Side-chain replacements in a minibinder against phosphoribosyl-ATP pyrophosphatase

The starting design was a 91-residue minibinder that laid two helices against a largely helical surface of phosphoribosyl-ATP pyrophosphatase from Corynebacterium aurimucosum. All structures and binding outcomes came from a computer model's assessment of the interface, and none was measured.

Target sequence: MEEYYFVKNFESLFEELSQKIAERPEGSGTVEAFDKGIHHLGKKIIEEAGEVWIAAEYQSDEELAEEMSQLLYWLQVMAHKRGLKLEDIYSYL

Starting binder sequence: SSAESRRVLAELRRTVAEAMIRIRQVDRERGGESEELEDVMVLVNLMKAQGFWDSPAGVVEIGKILVEYVEDEELREKLERAIEVGERYAQ

Modelled complex:
């Protein structure tokens, strides 16, 4: 149960990704994806959005939640790639 | 009929979705590094959004793209049969 206090959330994930991108730990998929750039990240976002759609129609609540978490992840890597902060995004909610 | 059309579409979507799920599962098990497969999945998901997911003819076209990427023989045969049914309906 104990991870980042109890359950990782959108803000804590954003901080975790920021740290990975800055520190560049060996073997980090986040660093690799970040380095590949906007084109790669755009493809991942489109693919994952499609997986959310399929999971919503044909898979369990748990599988859908997993796909949605992956989409959130890719959106955050894109945000870091473009230098956005979470408050920039929140300002349009 | 409209009811028959909805039934055919639902069965096609279910089988094609199963193929999409399995293809991605296999790719993830291999490390998710196939650029070709990534491009195919992007294409298919854009086709879905463009209306190909809304008719038997459209879903058949998606299925035809995916069939060569289904490595599981049983699932590939199931997909091929679904495509054939969908094609006959759409003619």
């Amino acid at each position: 149960m104990e991870e980042y206090y109890f359950v990782k959330n959108f803000e804590s994930l954003f901080e975790e990704l920021s740290q990975k991108i800055a520190e560049r730990p060996e073997g980090s998929g986040t660093v690799e994806a970040f380095d590949k750039g906007i084109h790669h990240l755009g493809k991942k976002i489109i693919e994952e959005a499609g997986e959310v759609w399929i999971a919503a129609e044909y898979q369990s609540d748990e599988e859908l939640a997993e796909e949605m978490s992956q989409l959130l992840y890719w959106l955050q890597v894109m945000a870091h790639k473009r230098g956005l902060k979470l408050e920039d995004i929140y300002s349009y909610l | 009929s409209s009811a028959e059309s909805r039934r055919v579409l639902a069965e096609l979507r279910r089988t094609v979705a199963e193929a999409m799920i399995r293809i991605r599962q296999v790719d993830r098990e291999r490390g998710g590094e196939s650029e070709e497969l990534e491009d195919v999945m992007v294409l298919v998901n854009l086709m879905k959004a463009q209306g190909f997911w809304d008719s038997p003819a459209g879903v058949v076209e998606i299925g035809k793209i995916l069939v060569e990427y289904v490595e599981d023989e049983e699932l590939r045969e199931k997909l091929e049969r679904a495509i054939e049914v969908g094609e006959r309906y759409a003619q």

On the binder's first helix, R14, A17, M20 and I21 covered a patch formed by target I54, Y58 and Q59, while R24 and R28 reached a group of target glutamates. The second helix, from E38 to K48, ran along target K43, I46, E47, G50 and W53, and a loop brought the binder's own W53 against target I54. Each step made a replacement in the parent sequence, meaning the best design up to that point, and was judged against it.

In step 1, A17I on the first helix ranked lower than the parent sequence. The alanine had nestled against target I54 and Y58, whereas the isoleucine variant could not be placed on the target with confidence. A branched side chain may have been too bulky for a space that suited a methyl group. Alanine was retained.

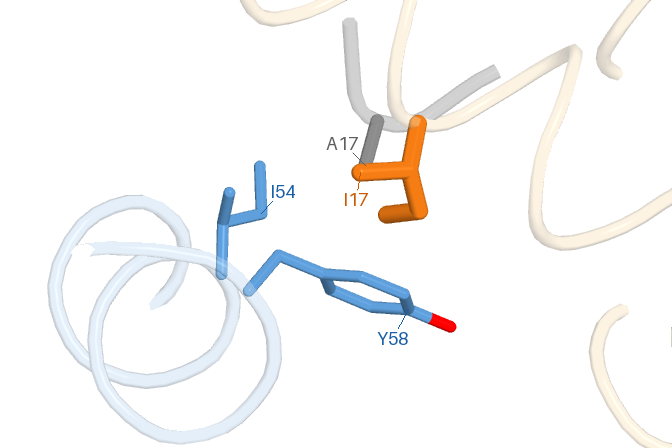
The A17I replacement is shown with the old side chain in gray, the new one in orange, and target I54 and Y58 in blue. These views use one predicted model apiece and draw its polar contacts as dashes; the text follows the consensus of the predictions, so the two can differ.

Step 2 made L46A on the second helix, and predicted binding was reduced. Leucine had rested against target I46, but alanine kept no consistent contact. The shorter side chain probably left a hydrophobic surface uncovered, and the replacement was dropped.

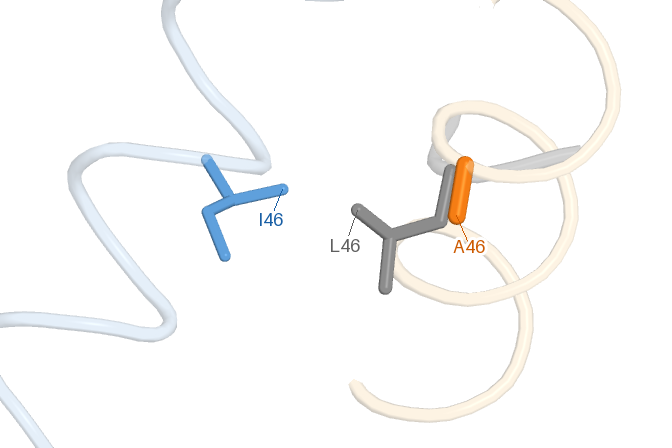
The binder's L46A replacement is shown beside target I46.

With K48M, in step 3, the binder was predicted to bind more tightly. The lysine, on the second helix, had lain against target W53 and donated a hydrogen bond to the backbone of target G50. Methionine gave up that bond and kept the tryptophan contact. Nearby, binder N45 exchanged its contact with target G50 for hydrogen bonds to the backbone of target I46 and E47, and binder M41 lost touch with E47. A flexible, uncharged side chain plausibly covered the aromatic ring without the cost of stripping water from a charge, although the neighboring adjustments may also have contributed. K48M became part of the parent sequence.

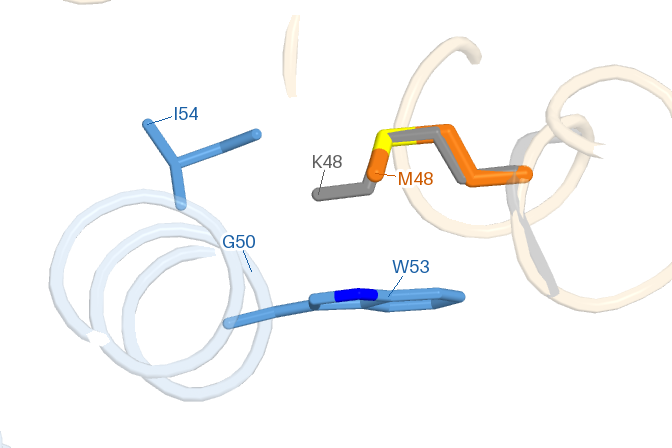
The K48M replacement is shown with target G50, W53 and I54.

Step 4, Q25E, left predicted binding essentially unchanged. Neither glutamine nor glutamate at this first-helix position engaged the target consistently, which probably explains why the added charge mattered little. Binder M48 picked up a contact with target I54 without evident benefit, and Q25 was kept.

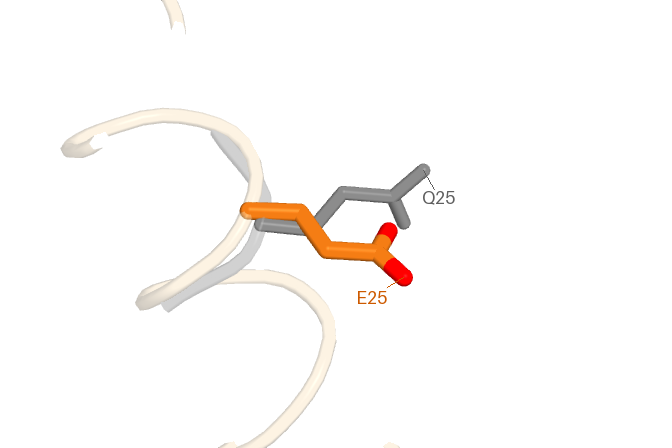
The Q25E replacement is shown with no target residue near enough to be drawn.

A17L, in step 5, came out far behind in the prediction. In place of alanine's fit against target I54 and Y58, there was again no reliable bound arrangement to inspect. Leucine and isoleucine branch at different points, yet both fared worse, suggesting that size was the difficulty. Alanine stayed.

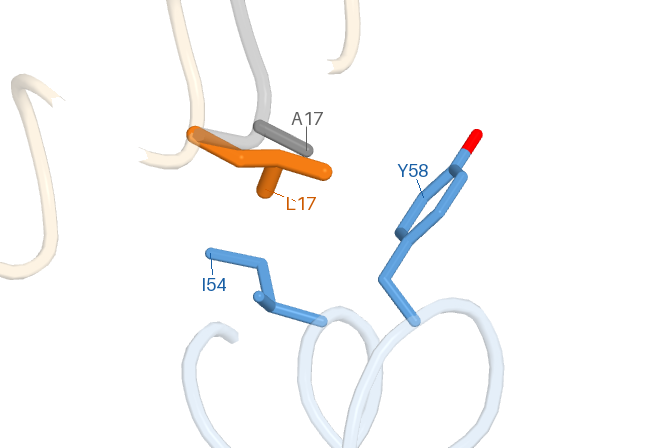
The A17L replacement is shown beside target I54 and Y58.

Step 6 introduced W53I in the binder's loop, a replacement expected to hurt binding. In the parent sequence, this tryptophan touched both W53 and I54 of the target, while isoleucine reached only target W53. The broad indole ring apparently spanned a surface that a compact aliphatic group could not, and it was retained.

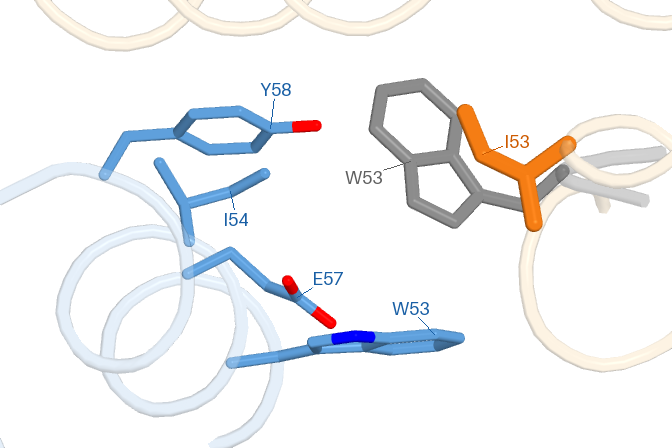
The binder's W53I replacement is shown with target W53, I54, E57 and Y58.

In step 7, D39F on the second helix sharply reduced predicted binding. Aspartate had formed a salt bridge with target K43, and phenylalanine found no lasting partner. The likely cost was the loss of a charge pair, perhaps compounded by a hydrophobic ring left facing water. The variant was set aside.

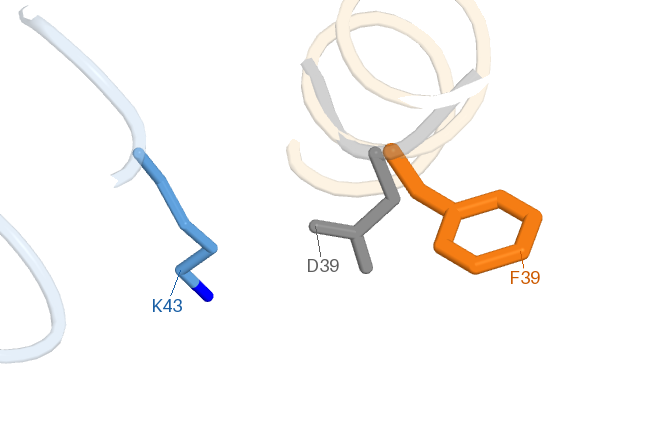
The D39F replacement is shown next to target K43.

R28N, in step 8, ranked about level with the parent sequence. The first-helix arginine had paired with target E67, whereas asparagine made no persistent contact. Salt bridges evidently differed in value, and this one may have gained little over what its charged groups could obtain from water. With no advantage to the replacement, R28 remained.

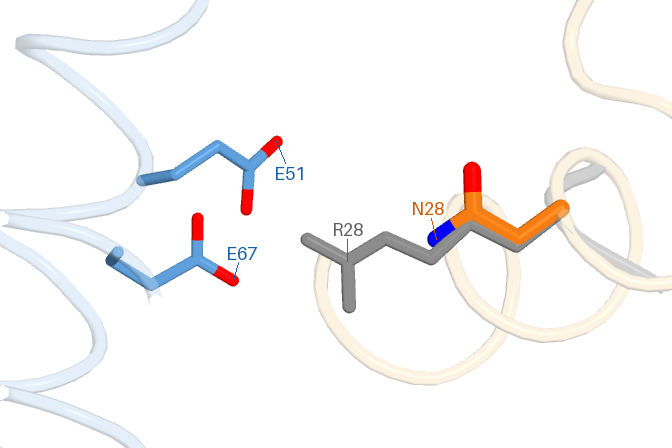
The R28N replacement is shown with target E51 and E67.

Step 9, R14K on the first helix, made little difference to predicted binding. Arginine had lain against target Y58, while lysine only grazed it. Close contact with the tyrosine therefore seemed dispensable, at least when the side chain stayed long and positively charged. The parent sequence kept its arginine.

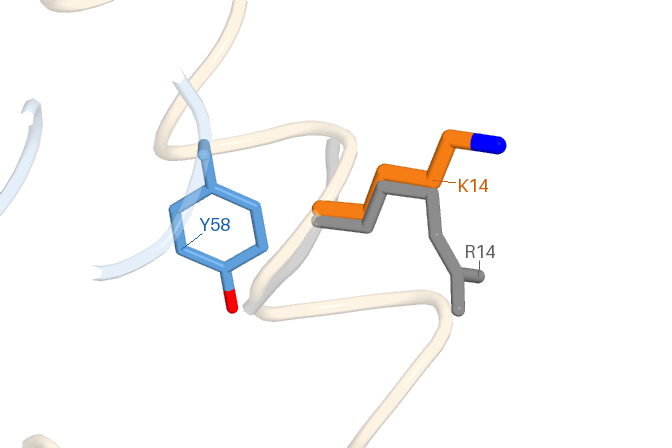
The R14K replacement is shown beside target Y58.

At the same position, R14L in step 10 was predicted to bind more weakly and was not adopted. Leucine still lay against target Y58, so the contacts did not explain the result. Taken with the tolerance of lysine, it suggested that positive charge or a long side chain with a polar tip mattered near this acidic target.

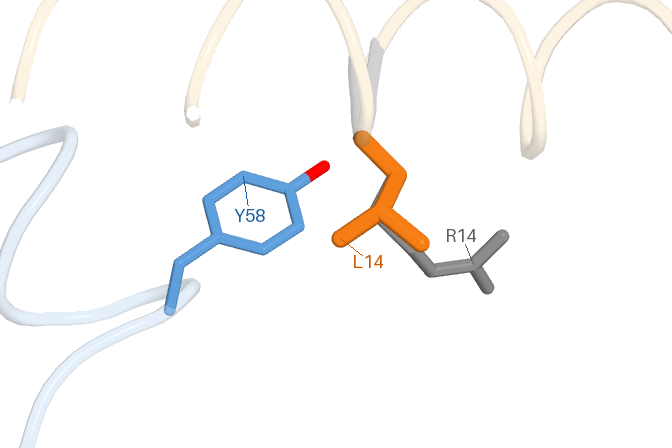
The R14L replacement is shown beside target Y58.

In step 11, R24V ranked lower. From the first helix, arginine had formed salt bridges with target E47, E48, E51 and E67. Valine preserved the close contact with E51 but could not pair with any charge. Binder R28 gained a salt bridge to target E48, and binder M48 reached target I54, but these apparently did not make up for removing a cation from the acidic cluster. R24 was kept.

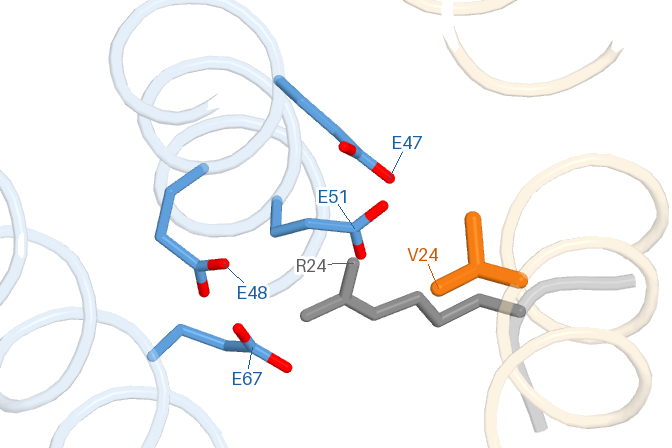
The R24V replacement is shown among target E47, E48, E51 and E67.

Step 12 made I21K on the first helix, and the variant was predicted to bind much more weakly. Isoleucine had fitted against target I54 and Q59, and lysine traded those contacts for a salt bridge with target E63. Binder R28 also lost its pairing with target E67, although binder N45 and M48 gained contacts with target G50 and I54, respectively. A new charge pair was probably poor compensation for lost nonpolar packing, and isoleucine stayed.

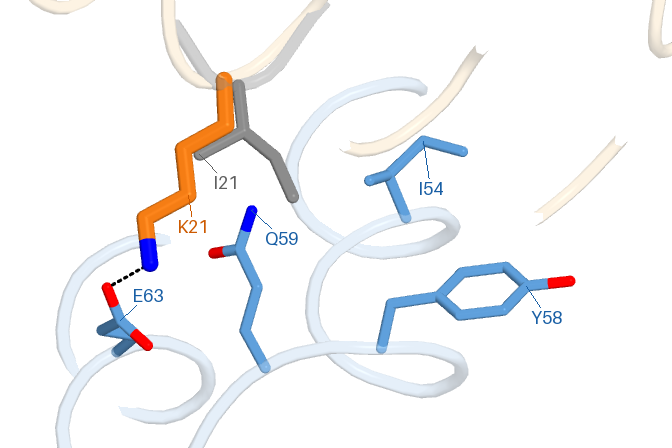
The I21K replacement is shown with target I54, Y58, Q59 and E63.

R24A, in step 13, ranked far lower than the parent sequence and was discarded. Without the arginine that had engaged target E47, E48, E51 and E67, the binder's position became uncertain. Valine had also lacked the charge but had still touched E51, so alanine may have fared worse because it sacrificed packing as well.

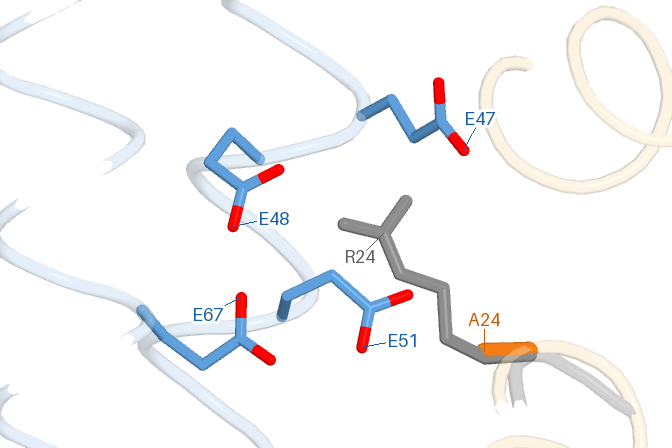
The R24A variant is overlaid on the parent's pose, with target E47, E48, E51 and E67.

Step 14 placed N45Y on the second helix, and predicted binding was improved. Asparagine had hydrogen-bonded to the backbone of target I46 and E47. Tyrosine instead lay across target E47, G50 and E51 and formed a hydrogen bond with E51. Glycine leaves a shallow hollow on a helix, so G50 plausibly made room for the ring, whose hydroxyl suited the acidic surroundings. Elsewhere, binder R28 gained a salt bridge to target E48, binder V42 met target E47, and binder M48 met target I54. N45Y joined K48M in the parent sequence.

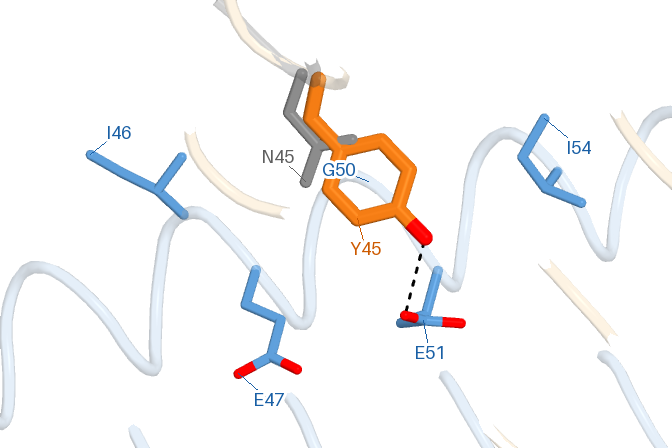
The N45Y replacement is shown with target I46, E47, G50, E51 and I54.

In step 15, M48A came out behind in the prediction. Methionine now reached from the second helix to both target W53 and I54, while alanine touched only W53. This suggested that removing lysine's charge was not the whole value of methionine, and that nonpolar reach also counted. M48 was retained.

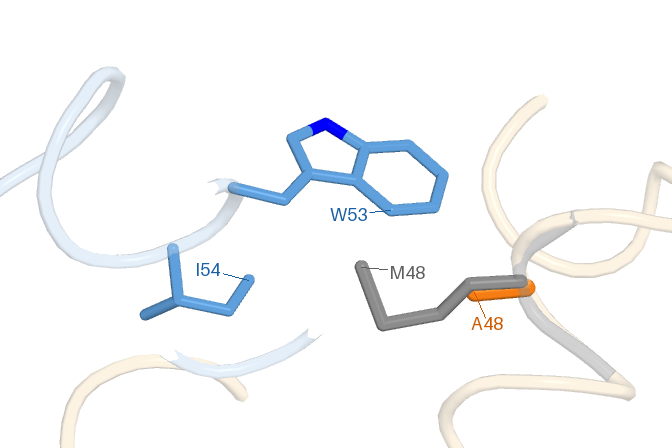
The M48A replacement is shown beside target W53 and I54.

E38Q, in step 16, was expected neither to help nor to hurt appreciably. The second-helix glutamate had sat near the like charge of target E47, whereas glutamine hydrogen-bonded to E47 and touched target K43. These contacts looked more favorable and did not explain the lack of gain. The replacement was not carried forward.

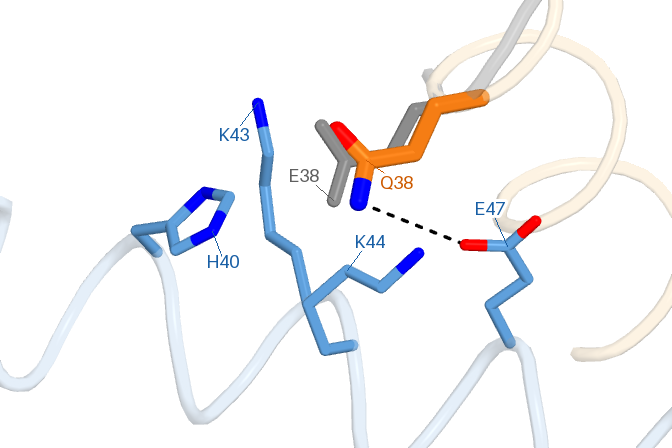
The E38Q replacement is shown with target H40, K43, K44 and E47.

The best design overall was K48M+N45Y, which ranked far higher than the starting design and had a confidently predicted interface.

Final binder sequence: SSAESRRVLAELRRTVAEAMIRIRQVDRERGGESEELEDVMVLVYLMMAQGFWDSPAGVVEIGKILVEYVEDEELREKLERAIEVGERYAQ

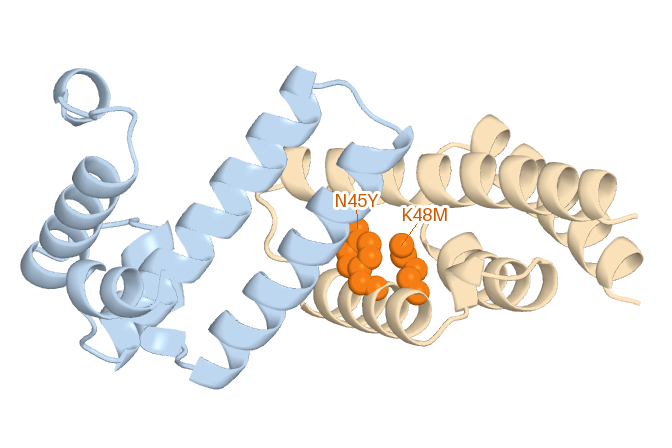
The whole final complex is shown with the target in pale blue, the binder in pale orange, and the side chains introduced by K48M+N45Y as orange spheres.

The predictions favored a binder that covered the hydrophobic surface around target W53, I54 and Y58 with side chains of fitting size: a small alanine at binder position 17, a nonpolar isoleucine at 21, a long methionine at 48 and a broad tryptophan at 53. They also favored tyrosine at 45 over target G50 and leucine at 46 against target I46. The charges that mattered most were binder R24, facing the glutamate cluster, and binder D39, facing target K43. Either arginine or lysine served at 14, and positions 25, 28 and 38 tolerated the polar replacements tried. The predictions disfavored added bulk at 17, lysine at 21, smaller side chains at 46, 48 or 53, and nonpolar residues in place of the charges at 14, 24 and 39.